# Mutating an antibody Fv against Paraburkholderia OsmY

The starting design was a 228-residue antibody Fv that sat against the strands and neighboring loops of the osmotically-inducible protein OsmY from Paraburkholderia. Every structure and binding outcome here is a computed prediction, not a measurement.

Target sequence: MPTDASAQSQSIAASPARNRPDSELVRDVRRALARTPNLHSTAIHVQARRGVVTLTGWVPQRAQVQRAGSVARSVRGVRQVINHLNVRTRGASGH

Starting design: VH: EVQLVESGGGLVQPGGSLRLSCAASGFTFSSYDMNWVRQAPGKGLEWVSWIANKIRRTYYADSVKGRFTISRDNAKNSLSLQMNSLRDEDTAVYYCAREVDTSKTLYMDVWGQGTTVTVSS VL: DIQMTQSPSSVSASVGDRVTITCRASQGIINFLAWYQQKPGKAPKFLIYAASKLHSGVPSRFSGSGSGTDFTLTISSLQPEDFATYYCLQGFSSDDTFGGGTKVEIK

A model of the two together, with the target as the first chain:
Amino acid sequence: MPTDASAQSQSIAASPARNRPDSELVRDVRRALARTPNLHSTAIHVQARRGVVTLTGWVPQRAQVQRAGSVARSVRGVRQVINHLNVRTRGASGH
Amino acid sequence: EVQLVESGGGLVQPGGSLRLSCAASGFTFSSYDMNWVRQAPGKGLEWVSWIANKIRRTYYADSVKGRFTISRDNAKNSLSLQMNSLRDEDTAVYYCAREVDTSKTLYMDVWGQGTTVTVSS
Amino acid sequence: DIQMTQSPSSVSASVGDRVTITCRASQGIINFLAWYQQKPGKAPKFLIYAASKLHSGVPSRFSGSGSGTDFTLTISSLQPEDFATYYCLQGFSSDDTFGGGTKVEIK
Repeated sequence: MPTDASAQSQSIAASPARNRPDSELVRDVRRALARTPNLHSTAIHVQARRGVVTLTGWVPQRAQVQRAGSVARSVRGVRQVINHLNVRTRGASGH
Repeated sequence: EVQLVESGGGLVQPGGSLRLSCAASGFTFSSYDMNWVRQAPGKGLEWVSWIANKIRRTYYADSVKGRFTISRDNAKNSLSLQMNSLRDEDTAVYYCAREVDTSKTLYMDVWGQGTTVTVSS
Repeated sequence: DIQMTQSPSSVSASVGDRVTITCRASQGIINFLAWYQQKPGKAPKFLIYAASKLHSGVPSRFSGSGSGTDFTLTISSLQPEDFATYYCLQGFSSDDTFGGGTKVEIK
């Protein structure tokens, strides 16, 4: 089970490709997002495909779009992040 | 200019083995993930297997898992599919296909012309 | 697995007709859908990616639309070279899934 890269300094020597289930990668990314200060993660949907993580949904501030992407990229096993987050200002109903 | 050429197809008995090859040219092979896709006679397309460009990460369709092994040799611009314990239902044209690089790496943009595998008693 | 249901399975049409082919995903796939054209004895040819973006060199009479679960390929004015089988492909999950195909035949 890969660890949350944002929280652990895991000294990992071995990195052979393993076919980790997408569900494990999604869980780790969700955990990392939830632990990130100043990030509204409850409206973020996370999907994984072969190590590529896609973020959809919305955050309230533009800075949080980049923050979410950086956090997701830091998770062990993530090859790339496709960031489709929208900014939703307070009181707006659009996504 | 970008080309993929499959080879190694043929007639084989059930339970036999066959190794397919795909020669790549006209692009930087080591920068692209690669796929095998097959098509049984008169049927639709079925994804078979995928391999990452530089790391040993692979995925297989359930129908071939445990019997087929995808591999690549980036120094030789070559993709391979080792097929063991072949069954009648493995009869198909086998295509190798390049997956588009970048954040849009969800699509197979270049395909070979295919090599035919026939499994029959 | 994400199942892709493609309809119709075949359509008979004349040159000049507008042809519409649909593809439905069993769950949301955002816009991670591609369309392919295949002629008998030939490899599939890449047409559309990201649901709606034309691949280089594809004629503008082809268009794609949709997001989420429902997707459409449209040929605005069918040409003789367009008689072929068309497949959608989802690239959202790790197990790529093709639709069953739609054969476009001359009437």

Binder residues carry H: for the heavy chain or L: for the light chain, and target residues have no prefix. Numbering runs sequentially along each chain.

The Fv gathered around the target's Arg49 and Arg50. H:Glu99 and L:Asp96 formed salt bridges with both, while H:Trp47, H:Trp50 and H:Tyr59 lay against Arg50, and CDR-L3 added backbone hydrogen bonds. To one side, H:Asp33 paired with Arg79. To the other, L:Ile30, L:Phe32 and L:Phe92 covered a surface made of Gln47, Thr54, Thr56, Ile82 and His84. This design was the first running best.

## Round 1: L:S94G and L:D96G

The predicted effect of L:S94G with L:D96G on affinity was severely detrimental. In CDR-L3, L:Ser94 had hydrogen-bonded to Asp22 and the Arg50 backbone, and L:Asp96 had paired with Arg49 and Arg50. Glycine offers neither hydroxyl nor charge, a likely cause, though the variant could not be placed reliably. Both mutations were dropped.

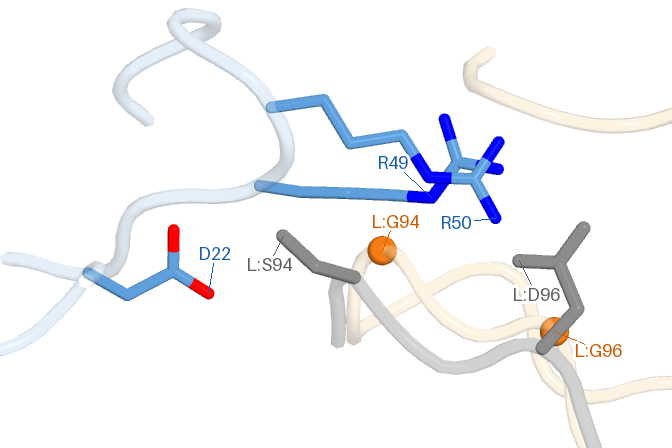
L:S94G and L:D96G are overlaid on the earlier pose, with old side chains gray, new ones orange, and the target's Asp22, Arg49 and Arg50 blue. Only one of the repeated predictions is pictured each time, with dashes for its possible hydrogen bonds; the discussion ignores those that don't recur across predictions.

## Round 2: H:D33K and L:S93Q

In the H:D33K and L:S93Q variant, the modeled bond with the target was far weaker than in the running best, which stayed. Lysine in CDR-H1 reversed the charge facing Arg79, whereas L:Ser93 had bonded to Arg49 through its backbone, which glutamine also has. Repulsion seemed the likelier cause, but no trustworthy pose emerged to check it.

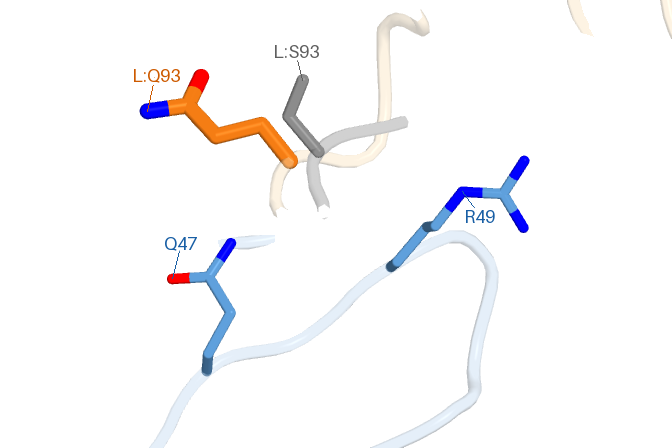
L:S93Q is shown on the earlier pose beside Gln47 and Arg49.

## Round 3: L:G91L

Our model estimated that L:G91L did not appreciably change binding. The CDR-L3 leucine kept glycine's backbone hydrogen bond to Arg49 and added side-chain packing against it. The pose shifted, and H:Asn35 gained a hydrogen bond to Arg50. These additions brought no clear benefit, so the starting design remained.

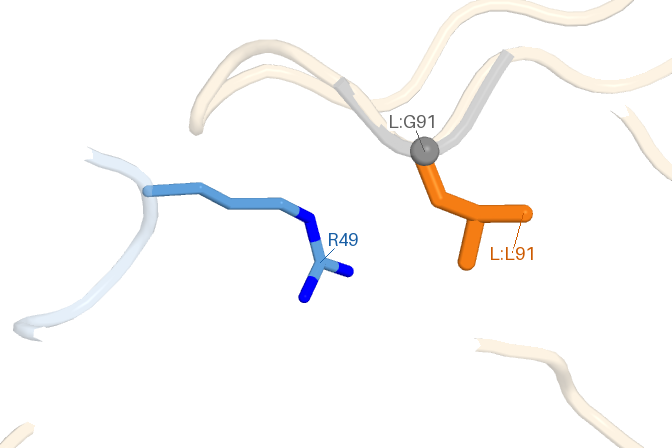
L:G91L appears next to Arg49, with the old binder laid onto the new pose.

## Round 4: H:N35Y and H:I55L

With H:N35Y and H:I55L, the binder's predicted hold was about unchanged. In CDR-H1, tyrosine hydrogen-bonded to Arg49 and Arg50, where asparagine had only grazed Arg50, and H:Leu55 in CDR-H2 brushed Arg18. However, the pose moved and H:Glu99 lost its salt bridges, perhaps canceling the gain. Neither mutation was kept.

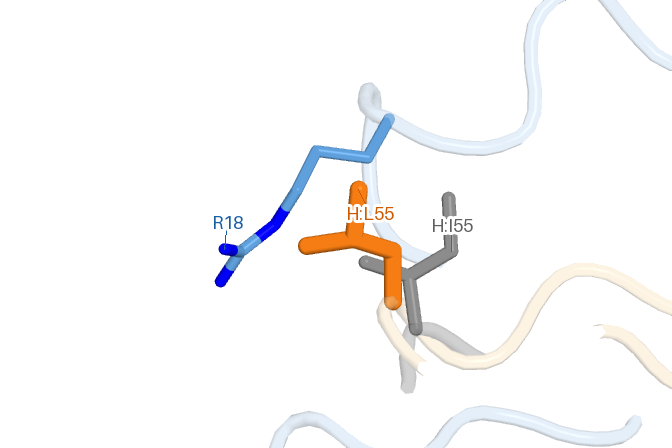
H:I55L is shown near Arg18 in the new pose.

## Round 5: L:S94D

The computed effect of L:S94D on binding was a reduction, and serine stayed. Its hydroxyl had hydrogen-bonded to Asp22, so aspartate would probably have set one carboxylate against another. The variant's placement was too uncertain to confirm this.

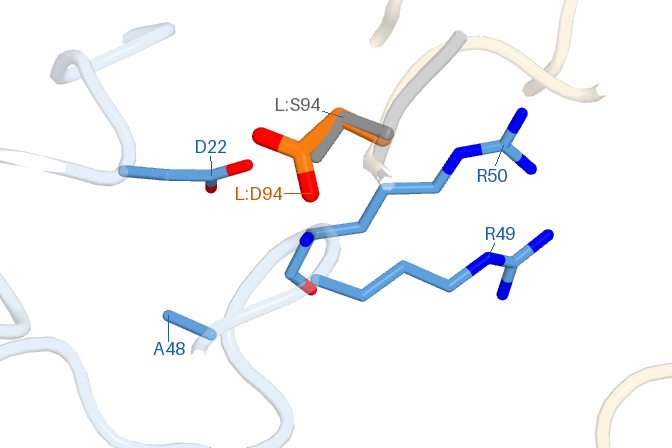
L:S94D is overlaid on the earlier pose with Asp22, Ala48, Arg49 and Arg50.

## Round 6: H:N35D and H:L106F

The expected effect of H:N35D with H:L106F on affinity was beneficial. As the pose adjusted, H:Asp35 turned a glancing contact with Arg50 into a salt bridge. In CDR-H3, leucine had rested on Arg49 alone, while the broader phenylalanine also reached the hydrophobic Val52 and Ile82. Either change could have supplied the gain, and both entered the running best.

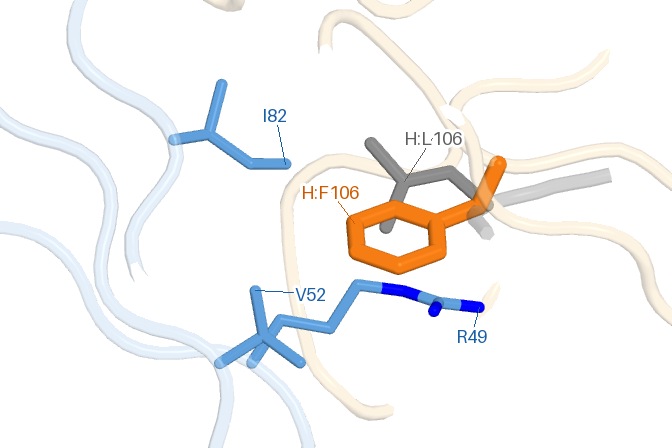
H:L106F is shown with Arg49, Val52 and Ile82.

## Round 7: L:S94D

With L:S94D on this new background, the predicted bond with the target was weaker than in the running best. The hydrogen bonds to Arg50 survived, but the one to Asp22 gave way to a close approach of negative charges. That supported the repulsion suspected in round 5, and serine was retained.

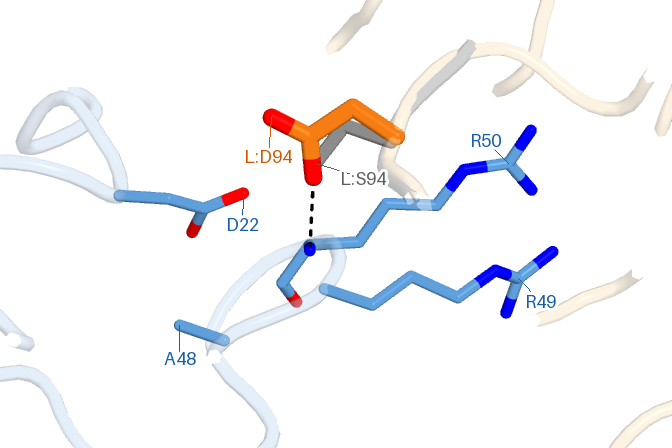
L:S94D appears among Asp22, Ala48, Arg49 and Arg50.

## Round 8: H:T102V

Our model estimated that H:T102V left binding about the same. The pose shifted, but neither threonine nor the similarly sized valine made lasting contact from this CDR-H3 position, so the hydroxyl probably mattered little. The mutation was set aside.

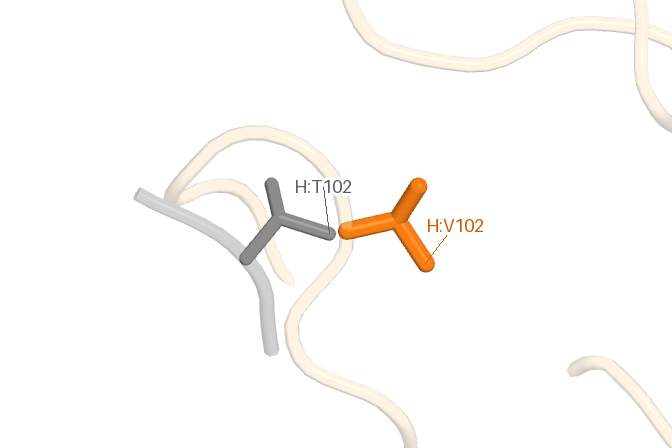
H:T102V is shown in the new pose, with no target residue near enough to draw.

## Round 9: L:I30H

In the L:I30H variant, the binder's modeled hold was weaker. Isoleucine in CDR-L1 had leaned on Thr56, and histidine kept that packing while adding a hydrogen bond, so the contacts did not explain the loss. One possibility was the cost of stripping water from a polar ring. Isoleucine stayed.

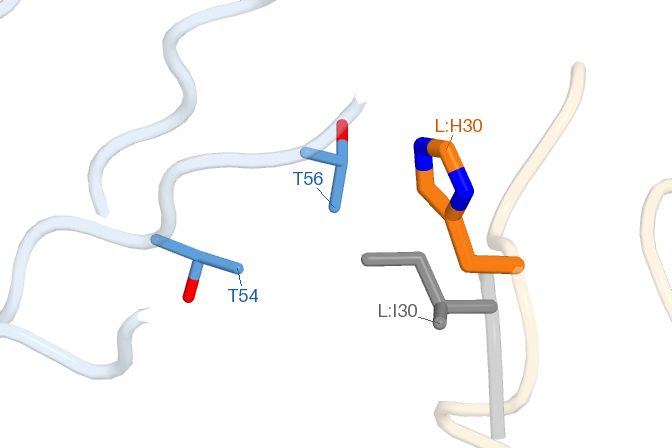
L:I30H is shown beside Thr54 and Thr56.

## Round 10: H:R57H and H:F106D

Judged against the running best, H:R57H with H:F106D reduced predicted binding, and both were discarded. H:Arg57 in CDR-H2 had touched Asn19 and Arg79 and hydrogen-bonded to the Gly77 backbone. In the shifted pose, histidine reached only Asn19. H:Asp106 lost Val52 and Ile82 and scarcely met Arg49, suggesting that an acid was a poor substitute for the ring even beside an arginine.

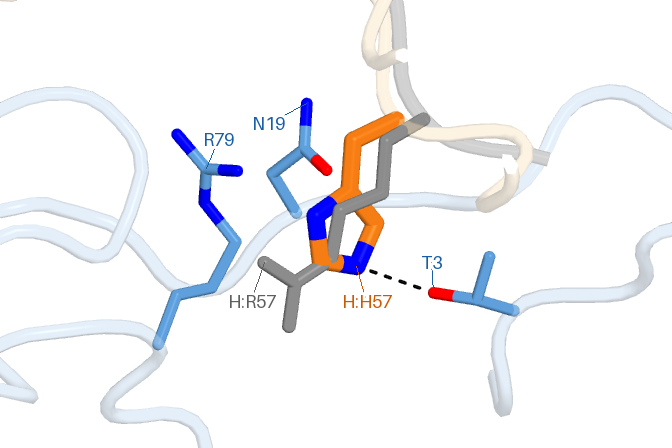
H:R57H appears in the new pose with Thr3, Asn19 and Arg79.

## Round 11: H:R57N and L:F92W

For H:R57N with L:F92W, no real effect on affinity was expected, and neither was adopted. The pose moved, and asparagine, like histidine, kept only Asn19. In CDR-L3, tryptophan preserved the packing on Gln47, added a backbone hydrogen bond to it and reached Thr54. Either H:Arg57 contributed little, perhaps because it sat near the like-charged Arg79, or tryptophan offset its loss.

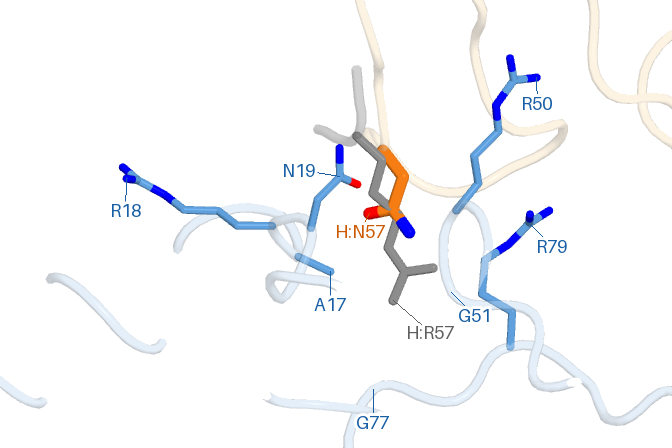
H:R57N is shown with nearby target residues including Asn19, Arg50, Gly77 and Arg79.

## Round 12: H:I55E and H:D101L

In the H:I55E and H:D101L variant, the computed bond with the target was stronger, making it the running best. H:Asp101 in CDR-H3 had only skimmed Gln80, whereas leucine settled against Val52. Neither H:Ile55 nor H:Glu55 made steady contact. The pose shifted, costing some packing on Arg79 and a hydrogen bond to Asn19. Covering Val52 was a plausible source of the gain, although glutamate might have helped through longer-range attraction to this basic site.

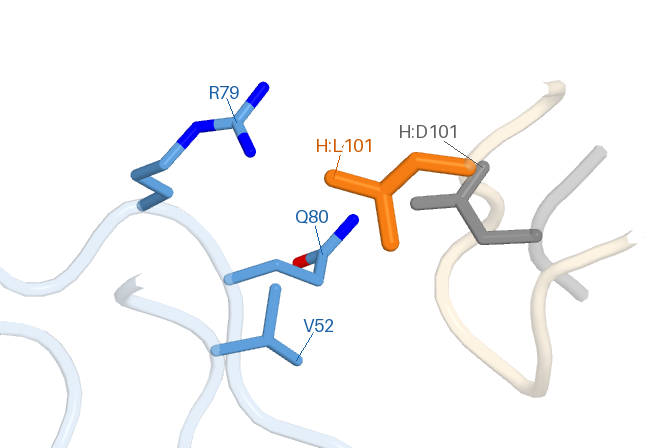
H:D101L is shown with Val52, Arg79 and Gln80.

## Round 13: H:K104L and L:D96W

Our model estimated that H:K104L with L:D96W greatly diminished binding, so both were dropped. In CDR-H3, lysine had grazed Ile82, and leucine made a backbone hydrogen bond to His84. L:Trp96 lay against Arg49 and Arg50 but could not replace aspartate's salt bridges. As in round 1, losing that charge was the likely problem, though it was never tested alone.

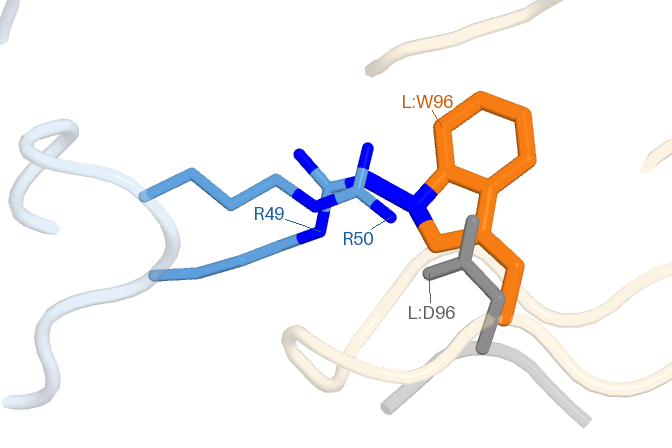
L:D96W appears beside Arg49 and Arg50.

## Round 14: L:G91L

With L:G91L on the updated background, the binder's predicted hold was stronger, and the mutation was carried forward. Leucine again kept the backbone bond and added packing against Arg49. This time H:Leu101 also gained contact with Gln80, and L:Phe32 and the H:Lys104 backbone engaged His84. The contrast with round 3 suggested that the benefit depended on mutations adopted in between.

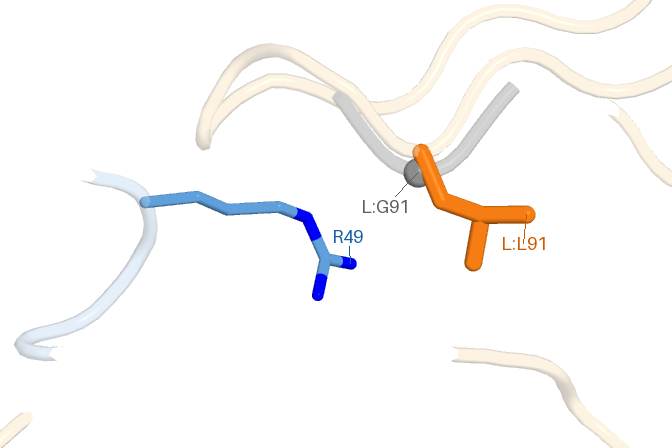
L:G91L is shown against Arg49.

## Round 15: H:E55G and L:A51G

The modeled effect of H:E55G with L:A51G was roughly neutral, and the running best stood. Neither position, in CDR-H2 and CDR-L2 respectively, held the target before or after, though H:Arg57 picked up a hydrogen bond to the Arg20 backbone. That glutamate seemed dispensable hinted at H:Leu101 in round 12, without isolating it.

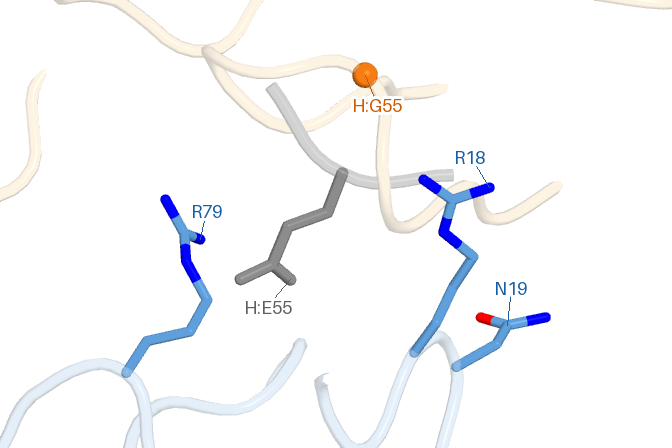
H:E55G is shown with Arg18, Asn19 and Arg79.

## Round 16: H:E99R

The predicted effect of H:E99R on affinity was strongly detrimental. This CDR-H3 glutamate had formed salt bridges with Arg49 and Arg50, and arginine instead put positive charge beside Arg50. The pose shifted, giving up backbone bonds to Gln80 and His84, and new contacts, including an H:Arg57 salt bridge to Asp22, apparently could not compensate. Glutamate stayed.

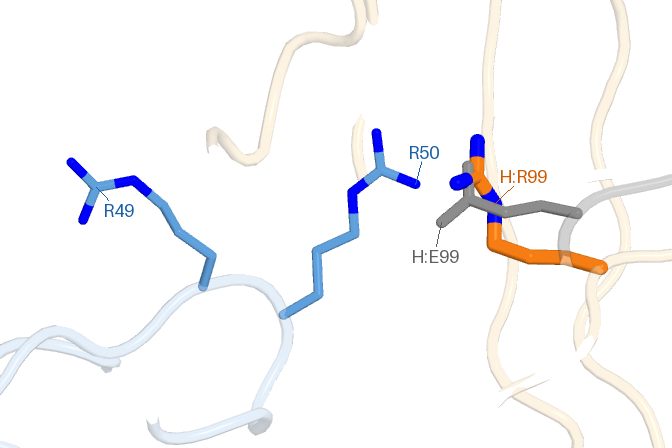
H:E99R appears with Arg49 and Arg50.

## Round 17: H:D33Q and H:W50E

In the H:D33Q and H:W50E variant, the modeled bond was weaker than in the running best, and neither mutation was kept. H:Gln33 still touched Arg79 but lost the salt bridge. H:Glu50 in CDR-H2 stayed against Arg50 and gained one. Since Arg50 already had acidic partners, another may not have repaid the loss of the aromatic ring and the Arg79 pairing.

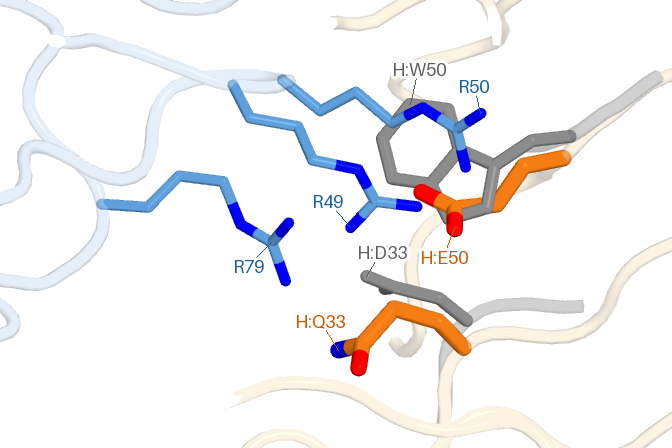
H:W50E and H:D33Q are shown with Arg49, Arg50 and Arg79.

## Round 18: H:K104H

Our model estimated that H:K104H made little difference to binding, so lysine remained. Both residues hydrogen-bonded to His84 through the backbone, which probably explained the tolerance. H:Arg57 slipped off Arg50 at no evident cost.

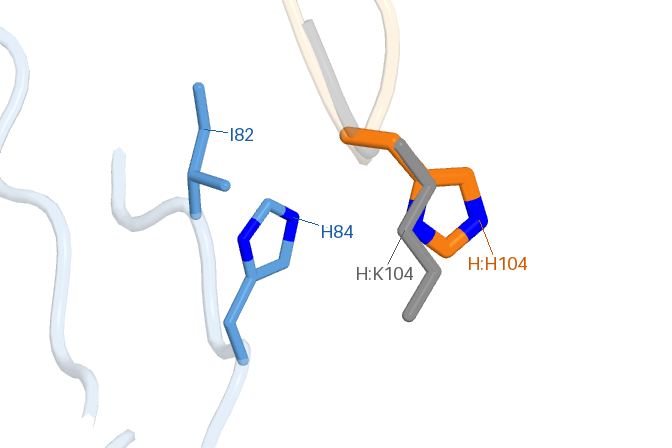
H:K104H is shown in the new pose near Ile82 and His84.

## What the predictions favor

The best design overall came from round 14 and carried H:N35D, H:I55E, H:D101L, H:L106F and L:G91L. It was predicted to bind far better than the start, with a confidently modeled interface.

Final design: VH: EVQLVESGGGLVQPGGSLRLSCAASGFTFSSYDMDWVRQAPGKGLEWVSWIANKERRTYYADSVKGRFTISRDNAKNSLSLQMNSLRDEDTAVYYCAREVLTSKTFYMDVWGQGTTVTVSS VL: DIQMTQSPSSVSASVGDRVTITCRASQGIINFLAWYQQKPGKAPKFLIYAASKLHSGVPSRFSGSGSGTDFTLTISSLQPEDFATYYCLQLFSSDDTFGGGTKVEIK

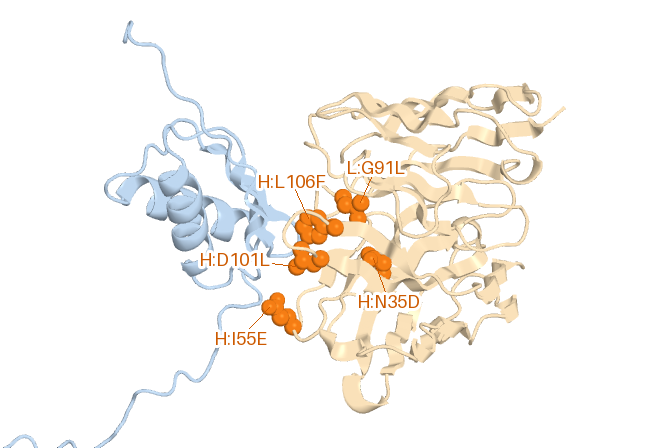
The final complex is shown with the target pale blue, the binder pale orange, and side chains that differ from the start as orange spheres.

Above all, the predictions favored an acidic pocket for Arg49 and Arg50, built from H:Glu99, L:Asp96 and H:Asp35, with H:Asp33 facing Arg79. In the best design, the aromatic H:Trp47, H:Trp50 and H:Tyr59 lined Arg50, and L:Leu91 packed against Arg49, though it helped only on the later background.

Around that core, they favored hydrophobic side chains: H:Leu101 and H:Phe106 over the Val52 and Ile82 patch, and L:Ile30 on Thr56. Beside Asp22, the small neutral hydroxyl of L:Ser94 was preferred. H:55, H:102 and H:104 appeared more forgiving.

The changes to avoid were positive charge facing the arginines, an acid beside Asp22, and polar replacements at L:30 or H:106. Variants that traded an established salt bridge for packing alone also fared worse, so a design against this site should preserve charge pairing first and add hydrophobic contact around it.